# Nanobody candidates against ferrous iron transport protein B

The target is ferrous iron transport protein B from Bacillota, possibly a single domain of it: MTINIALAGNPNSGKSTLFNALTGANQYVGNWPGVTVEKKTGRYKNDKDVFFTDLPGIYSLSPYTLEEVVSRDFLLNEHPDVIIDVVDASNVERNLYLATQLIEIGIPLILALNMIDVVEKNGDTIDTKKN

The starting binder is a nanobody, numbered sequentially along the chain: QVQLVESGGGLVQAGGSLRLSCAASGRISRYSLLGWFRQAPGKEREFVAVVLQILGITDYAHSVKGRFTISRDNAKNTVYLQMNSLKPEDTAVYYCAVMDLRERREGALYWGQGTQVTVSS

The predicted pose of the binder on its target:
Amino acid sequence: MTINIALAGNPNSGKSTLFNALTGANQYVGNWPGVTVEKKTGRYKNDKDVFFTDLPGIYSLSPYTLEEVVSRDFLLNEHPDVIIDVVDASNVERNLYLATQLIEIGIPLILALNMIDVVEKNGDTIDTKKN
Amino acid sequence: QVQLVESGGGLVQAGGSLRLSCAASGRISRYSLLGWFRQAPGKEREFVAVVLQILGITDYAHSVKGRFTISRDNAKNTVYLQMNSLKPEDTAVYYCAVMDLRERREGALYWGQGTQVTVSS
């Protein structure tokens, strides 16, 4: 049984950097079904049973943009096991709107405010002193 | 299959600190969310802190961020909540929770019985 993790966040939140750090070379890039929006999925470099889907950058789950539509449809129809909402510390207030909408979906949600802490924790040792 | 027992609660003055422990008596999968929740009298149970074990990512309720720290000791099969700069508003029964993400749809959410924390002014 695999674990499927969705990465969500505003455009330029560092989400793609986190995705690349977590998956390394274990990525597959295609398009969301029926559209030309890039879809990145990948396997966690440290566990073959953990997979990530790198959602398009969005500011809300409102169905205005194609990115918003595919992200909303994925979360509602594919139902990943957990959502990591990647938040740029300089833009926390803008992300709060997206975060409140993500909470209402009912999938466990984790806010990741500091990408370097996540990257360091996925290295050779686990270190809890990064608050 | 997992039994959780919280300890470390008690009465403390505002500004003080407490460390809660949650000892597990069964195997906790590395694909688990480990968390702390609390419930004050007459209020709904609310989220306090969580760690996604496989990635080591933590998250906190806004009201406790910067004051509380969740951690785990895998060797002792124990989850901790370090609570600093305590306020009367932190008074509640604190519950440890574990959710196995592989079994989420099958009701793999386990709760402890709670430990009382009382912060006097």

Everything reported here, structures and outcomes alike, is computed rather than measured, and rests on how a model scores the interface.

## 1. L55W

The first candidate carries one mutation in CDR2, L55W. In the parent, which here is the starting design, L55 is a mid-sized aliphatic side chain that nestles against Y44 and F52 of the target. Tryptophan keeps the nonpolar character but adds a large, rigid double ring.

The mutation is predicted to diminish binding sharply, so the parent stays. The model no longer settles on a pose it trusts, which leaves no new contacts to read. A likely reason is size: the space beside Y44 and F52 may suit leucine but not a side chain as bulky as tryptophan.

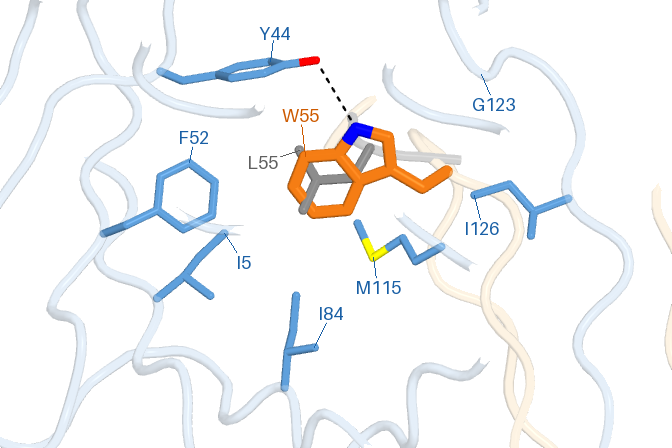
Close-up of L55W, with the old side chain in gray, the new one in orange and target residues including Y44, F52 and I84 in blue. In every panel, a dashed line is a polar contact in that particular model; the text goes by what most predictions agree on, which may be fewer bonds.

## 2. Y31R, D59F and R102K

This candidate changes all three CDRs at once. In CDR1, Y31 lies against the target's I3, D47 and V50 and hydrogen-bonds to D47; it becomes arginine. In CDR2, D59 packs against L111 and hydrogen-bonds to that residue's backbone; it becomes phenylalanine. In CDR3, R102 touches M1 and I3 and forms a salt bridge with D49; it becomes lysine, which keeps the positive charge.

Together the mutations are predicted to diminish binding by a wide margin, and the parent is kept. Again there is no reliable pose. Phenylalanine cannot replace the hydrogen bond that D59 makes, which may contribute, but with three changes made together the loss cannot be assigned to any one of them.

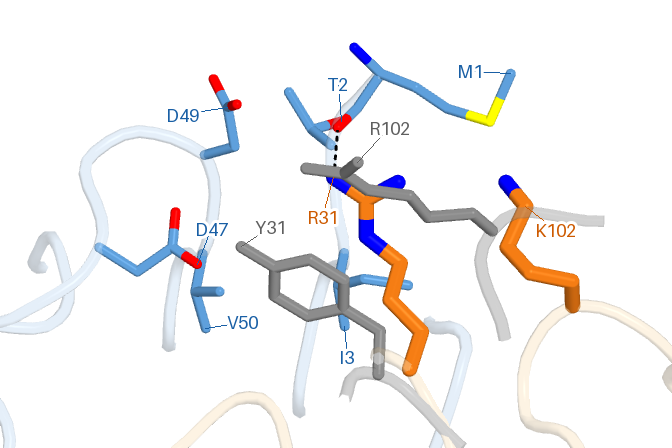
Close-up of Y31R and R102K, with target residues including I3, D47, D49 and V50.

## 3. M99R

M99 sits in CDR3 and, in the parent, only grazes the target's P108. The mutation M99R replaces a flexible, uncharged side chain with a longer one that ends in a positive charge.

It is predicted to boost binding, and the candidate becomes the new parent. R99 now rests firmly against P108. The added length plausibly helps it reach that residue; no salt bridge appears, so charge pairing is not the evident explanation.

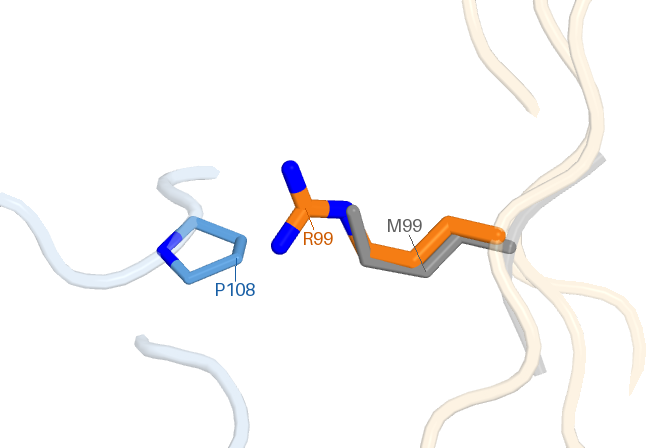
Close-up of M99R beside the target's P108.

## 4. E103V and R104K

Two neighbors in CDR3 change together. Neither E103 nor R104 holds a steady contact with the target in the parent. E103V removes a negative charge and leaves a small nonpolar side chain, while R104K exchanges one positively charged residue for another.

The pair is predicted to boost binding, and both mutations are carried forward. V103 still makes no steady contact, but K104 now packs on M1 and D81, forms a salt bridge with D81 and hydrogen-bonds to the backbone of T2. L101 also gains packing on V82, while R102 loses a hydrogen bond to the backbone of M1. The new contacts at K104 probably account for much of the gain, though a contribution from E103V cannot be excluded.

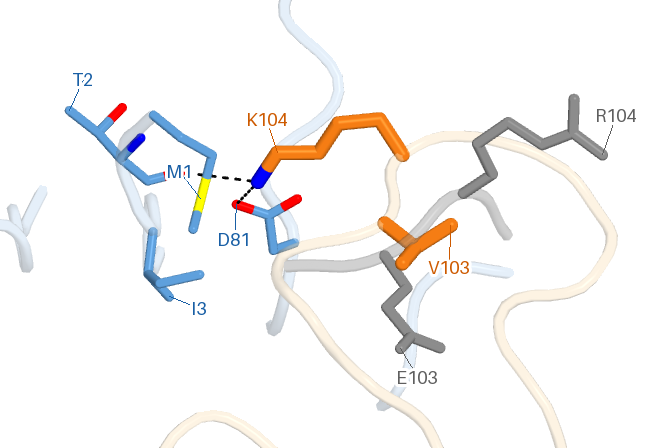
Close-up of R104K and E103V, with the target's M1, T2, I3 and D81.

## 5. K104R

This candidate puts arginine back at position 104 while keeping V103. In the parent, K104 has the salt bridge to D81, the hydrogen bond to the T2 backbone and the packing on M1 and D81 just described.

The mutation is predicted to diminish binding, so K104 remains. R104 holds no steady contact with the target. Both residues are positively charged, so charge alone does not seem to be enough here; arginine's larger, differently shaped end group may fit this spot less well.

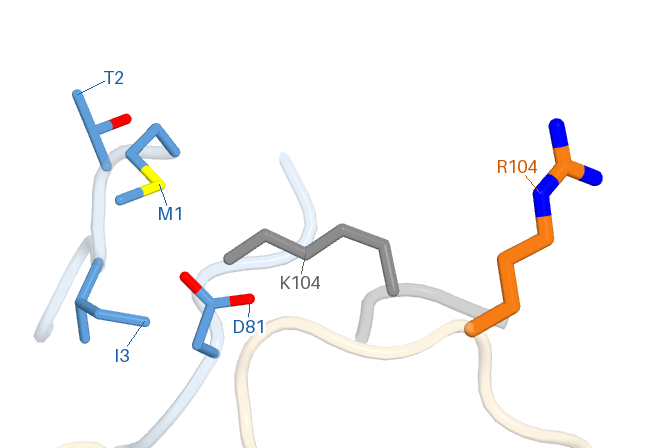
Close-up of K104R, with the target's M1, T2, I3 and D81.

## 6. I54V and K104R

Here K104R is paired with a CDR2 mutation, I54V. I54 makes only light contact with Y44 and V50 in the parent, and valine is a slightly smaller relative. K104 has the same contacts with M1, T2 and D81 as before.

The combination is predicted to diminish binding, and the parent stands. The binder shifts in its modelled pose. V54 still makes only light contacts, now including D47, and L55 gains packing on I5. R104 does form the salt bridge with D81 this time, but not lysine's other contacts. Since K104R alone was also predicted to be harmful, it probably contributes here; the effect of I54V remains unresolved.

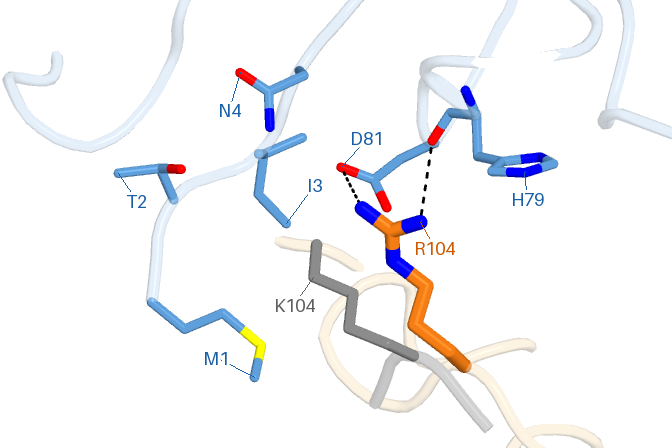
Close-up of K104R in the candidate that also carries I54V, with target residues including M1, T2 and D81.

## 7. Y31E, I57L and D59L

Three mutations fall in CDR1 and CDR2. Y31 packs on I3, D47 and V50 and hydrogen-bonds to D47; it becomes glutamate. I57, which lightly touches I84 and I110, becomes leucine. D59, held to L111 by packing and a backbone hydrogen bond, also becomes leucine.

The set is predicted to diminish binding severely, and none of it is kept. The model offers no dependable pose. Glutamate would bring a negative charge toward the acidic D47, a plausible source of repulsion, but the three effects cannot be separated.

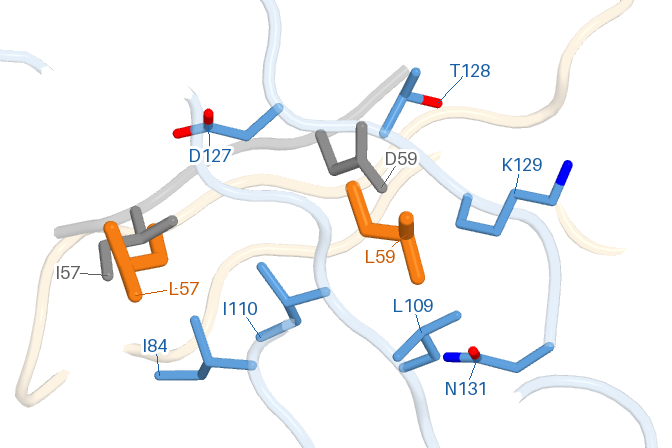
Close-up of D59L and I57L, with target residues including I84, L109 and I110.

## 8. L52F, I54T and R102K

L52, in CDR2, packs on the target's I110 and becomes the larger, aromatic phenylalanine. Its neighbor I54, in light contact with Y44 and V50, becomes the more polar threonine. In CDR3, R102, lightly touching M1 and I3, becomes lysine.

This candidate is predicted to bind far less well than the parent, which is retained. Yet several contacts are gained as the pose shifts: F52 reaches I3 and I5 as well as I110, K102 engages M1, the T2 backbone and D81, R30 pairs with D49, and L101 packs on P108. T54 touches what I54 did. Against this, Y31 loses its hydrogen bond to and packing on D47, and L33 leaves P108. Those losses may matter, but the contacts alone do not explain so large a drop.

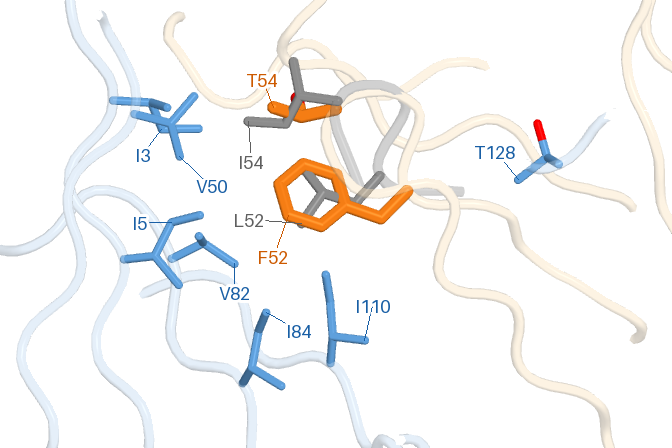
Close-up of L52F and I54T, with target residues including I3, I5 and I110.

## 9. D59Y

This candidate tests position 59 in CDR2 on its own. D59 packs on L111 and hydrogen-bonds to its backbone. Tyrosine is polar at its tip, but much larger and without aspartate's negative charge.

The mutation is predicted to diminish binding drastically, and D59 stays. No trustworthy pose emerges. Tyrosine can form hydrogen bonds, so the likelier problem is its bulk, or the loss of the charge, in a place that suits a short acidic side chain.

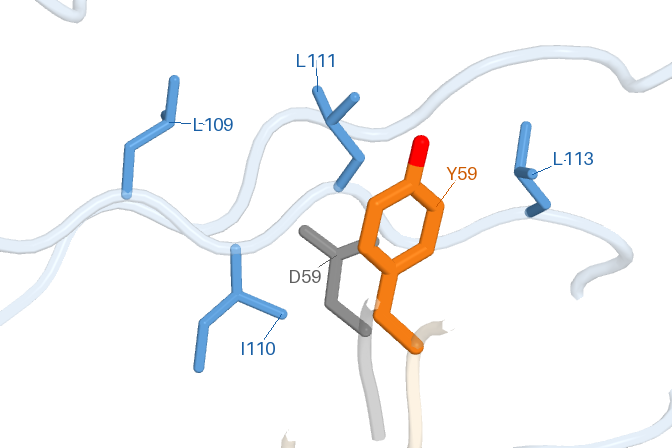
Close-up of D59Y, with the target's L109, I110, L111 and L113.

## 10. L101I

L101, in CDR3, packs on I3, D81 and V82. L101I leaves composition and hydrophobicity nearly unchanged but moves the branch point closer to the backbone.

Even so, it is predicted to diminish binding greatly, and the parent is unchanged. I101 retains only I3. The pose shifts, with L33 and R99 both coming away from P108 and K104 losing its hydrogen bond to T2, while L55 gains I5. The shape of the side chain, rather than its greasiness, is the probable issue.

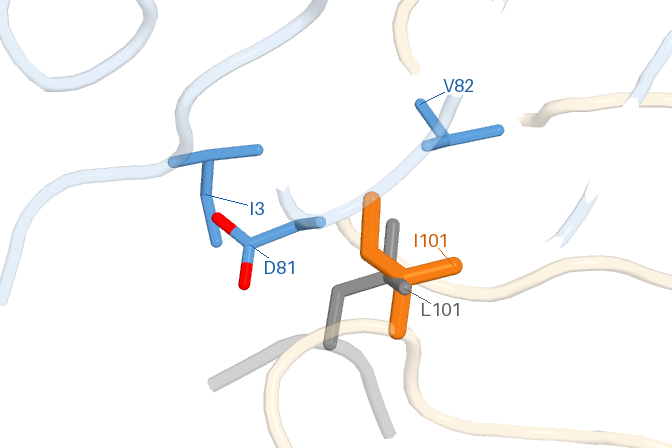
Close-up of L101I, with the target's I3, D81 and V82.

## 11. L101F

The same leucine, with the same three partners, now becomes phenylalanine: still nonpolar, but larger, flat and aromatic.

The mutation is predicted to diminish binding, though less severely than L101I, and L101 is kept. F101 still packs on I3, D81 and V82. The damage shows up next door, where the pose shifts and K104 loses its T2 hydrogen bond and its packing on D81. The larger ring may be disturbing its surroundings rather than failing to make contact itself.

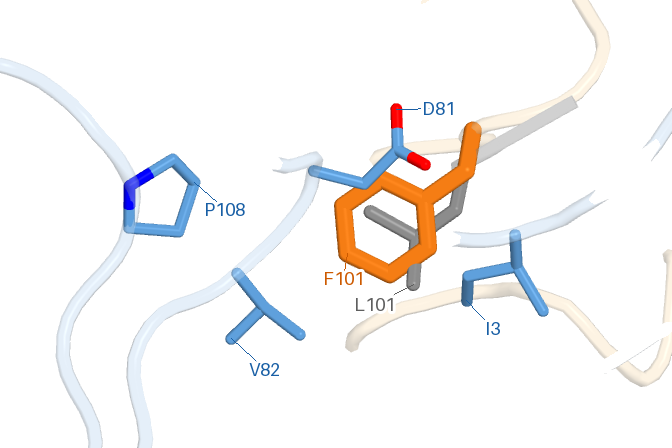
Close-up of L101F, with the target's I3, D81, V82 and P108.

## 12. S29K, L33D and L52I

S29, in CDR1, has no steady contact with the target and becomes lysine. L33, also in CDR1, packs on P108 and becomes aspartate. L52, in CDR2, packs on I110 and becomes isoleucine.

The trio is predicted to diminish binding heavily, so the parent carries on. There is no pose firm enough to interpret. L33D places a charge where a nonpolar side chain had met P108, a likely liability, although the other two mutations may share the blame.

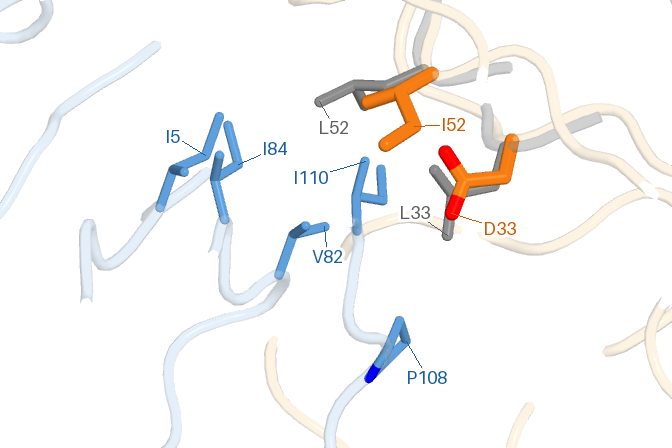
Close-up of L52I and L33D, laid onto the earlier design's pose, with target residues including I84, P108 and I110.

## 13. I28V and K104S

I28, in CDR1, makes no steady contact and loses one carbon on becoming valine. K104, with its salt bridge to D81, hydrogen bond to the T2 backbone and packing on M1, becomes serine, which is short and uncharged.

The pair is predicted to diminish binding strongly, and the parent holds. V28 is as uninvolved as I28 was, while S104 touches nothing steadily and R99 loses its packing on P108. Serine has neither the reach nor the charge to replace lysine, which makes K104S the likelier culprit, though the two were not tested apart.

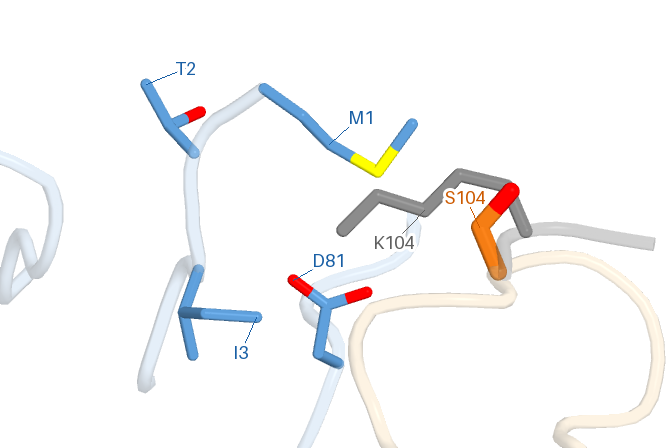
Close-up of K104S, with the target's M1, T2, I3 and D81.

## 14. R99A

R99, in CDR3, packs on P108. R99A cuts the side chain back to a single methyl group.

This is predicted to diminish binding markedly, and R99 remains. A99 makes no steady contact, the pose shifts, and K104 loses its packing on D81. Alanine is probably too short to reach P108.

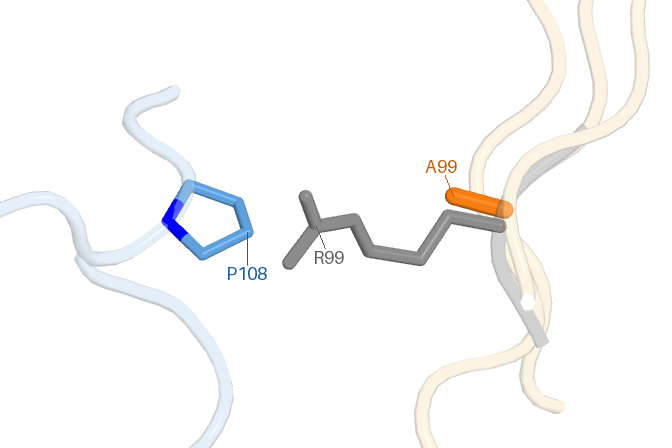
Close-up of R99A beside the target's P108.

## 15. V50Q, Q53N and A108G

Two mutations lie in CDR2 and one in CDR3. V50 lightly touches I110 and becomes glutamine, which is longer and polar. Q53 and the binder's own A108 make no steady contact; they become asparagine and glycine.

Together they are predicted to boost binding, and all three are adopted. Q50 packs on I110 and hydrogen-bonds to the backbone of L109. N53 and G108 remain without steady contacts. In the shifted pose, L52 gains I84 and I57 gains I110 and A112, while L101 gives up I3. Glutamine's polar end, which valine lacks, is a reasonable explanation for the new hydrogen bond, but the overall gain belongs to the set.

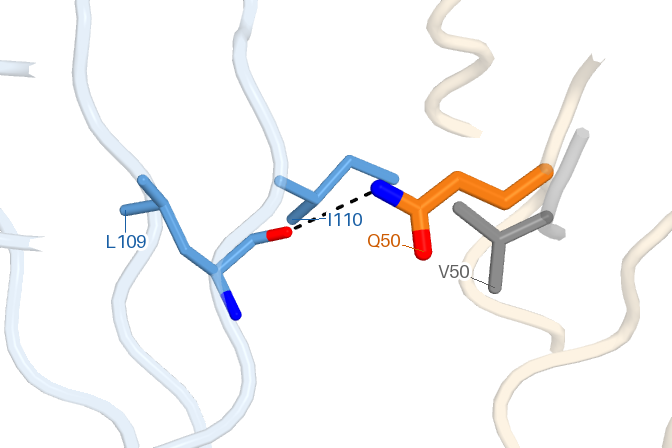
Close-up of V50Q, with the target's L109 and I110.

## The final design

The last candidate is the overall best, with a large predicted improvement over the start. It carries V50Q, Q53N, M99R, E103V, R104K and A108G: QVQLVESGGGLVQAGGSLRLSCAASGRISRYSLLGWFRQAPGKEREFVAQVLNILGITDYAHSVKGRFTISRDNAKNTVYLQMNSLKPEDTAVYYCAVRDLRVKREGGLYWGQGTQVTVSS

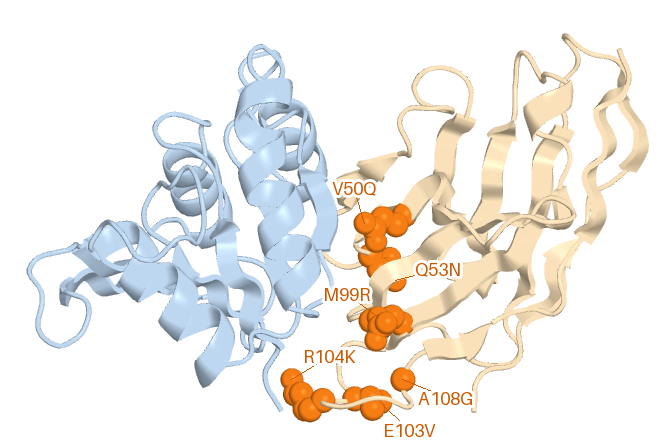
The whole final complex, with the target in pale blue, the binder in pale orange and the side chains that differ from the start shown as orange spheres.

## What this target wants from a binder

The predictions favor a nonpolar core ringed by a few well-placed polar contacts. In CDR2, L52, L55 and I57 cover a greasy patch that includes F52, I84, I110 and A112. Tryptophan at 55 is predicted to be costly; replacements at 52 and 57 fared badly too, but only in company. Q50 adds a polar hold on the L109 backbone, with its own share of the gain untested. At 59, a short acidic side chain is favored: tyrosine fails alone, and phenylalanine and leucine fail within groups.

In CDR3, the predictions favor leucine at 101 over both isoleucine and phenylalanine. Position 99 wants a side chain long enough to cover P108, with arginine preferred to methionine or alanine. Position 104 wants lysine, which meets D81 and the T2 backbone; arginine is predicted to be weaker, and serine did poorly alongside I28V.

In CDR1, R30 pairs with D47 and was never varied. Y31 also meets D47, and L33 covers P108; their replacements failed only in combinations, so keeping them is prudent rather than proven. Above all, the predictions advise against oversized side chains at 55 and 59, and against trusting a conservative swap to be harmless.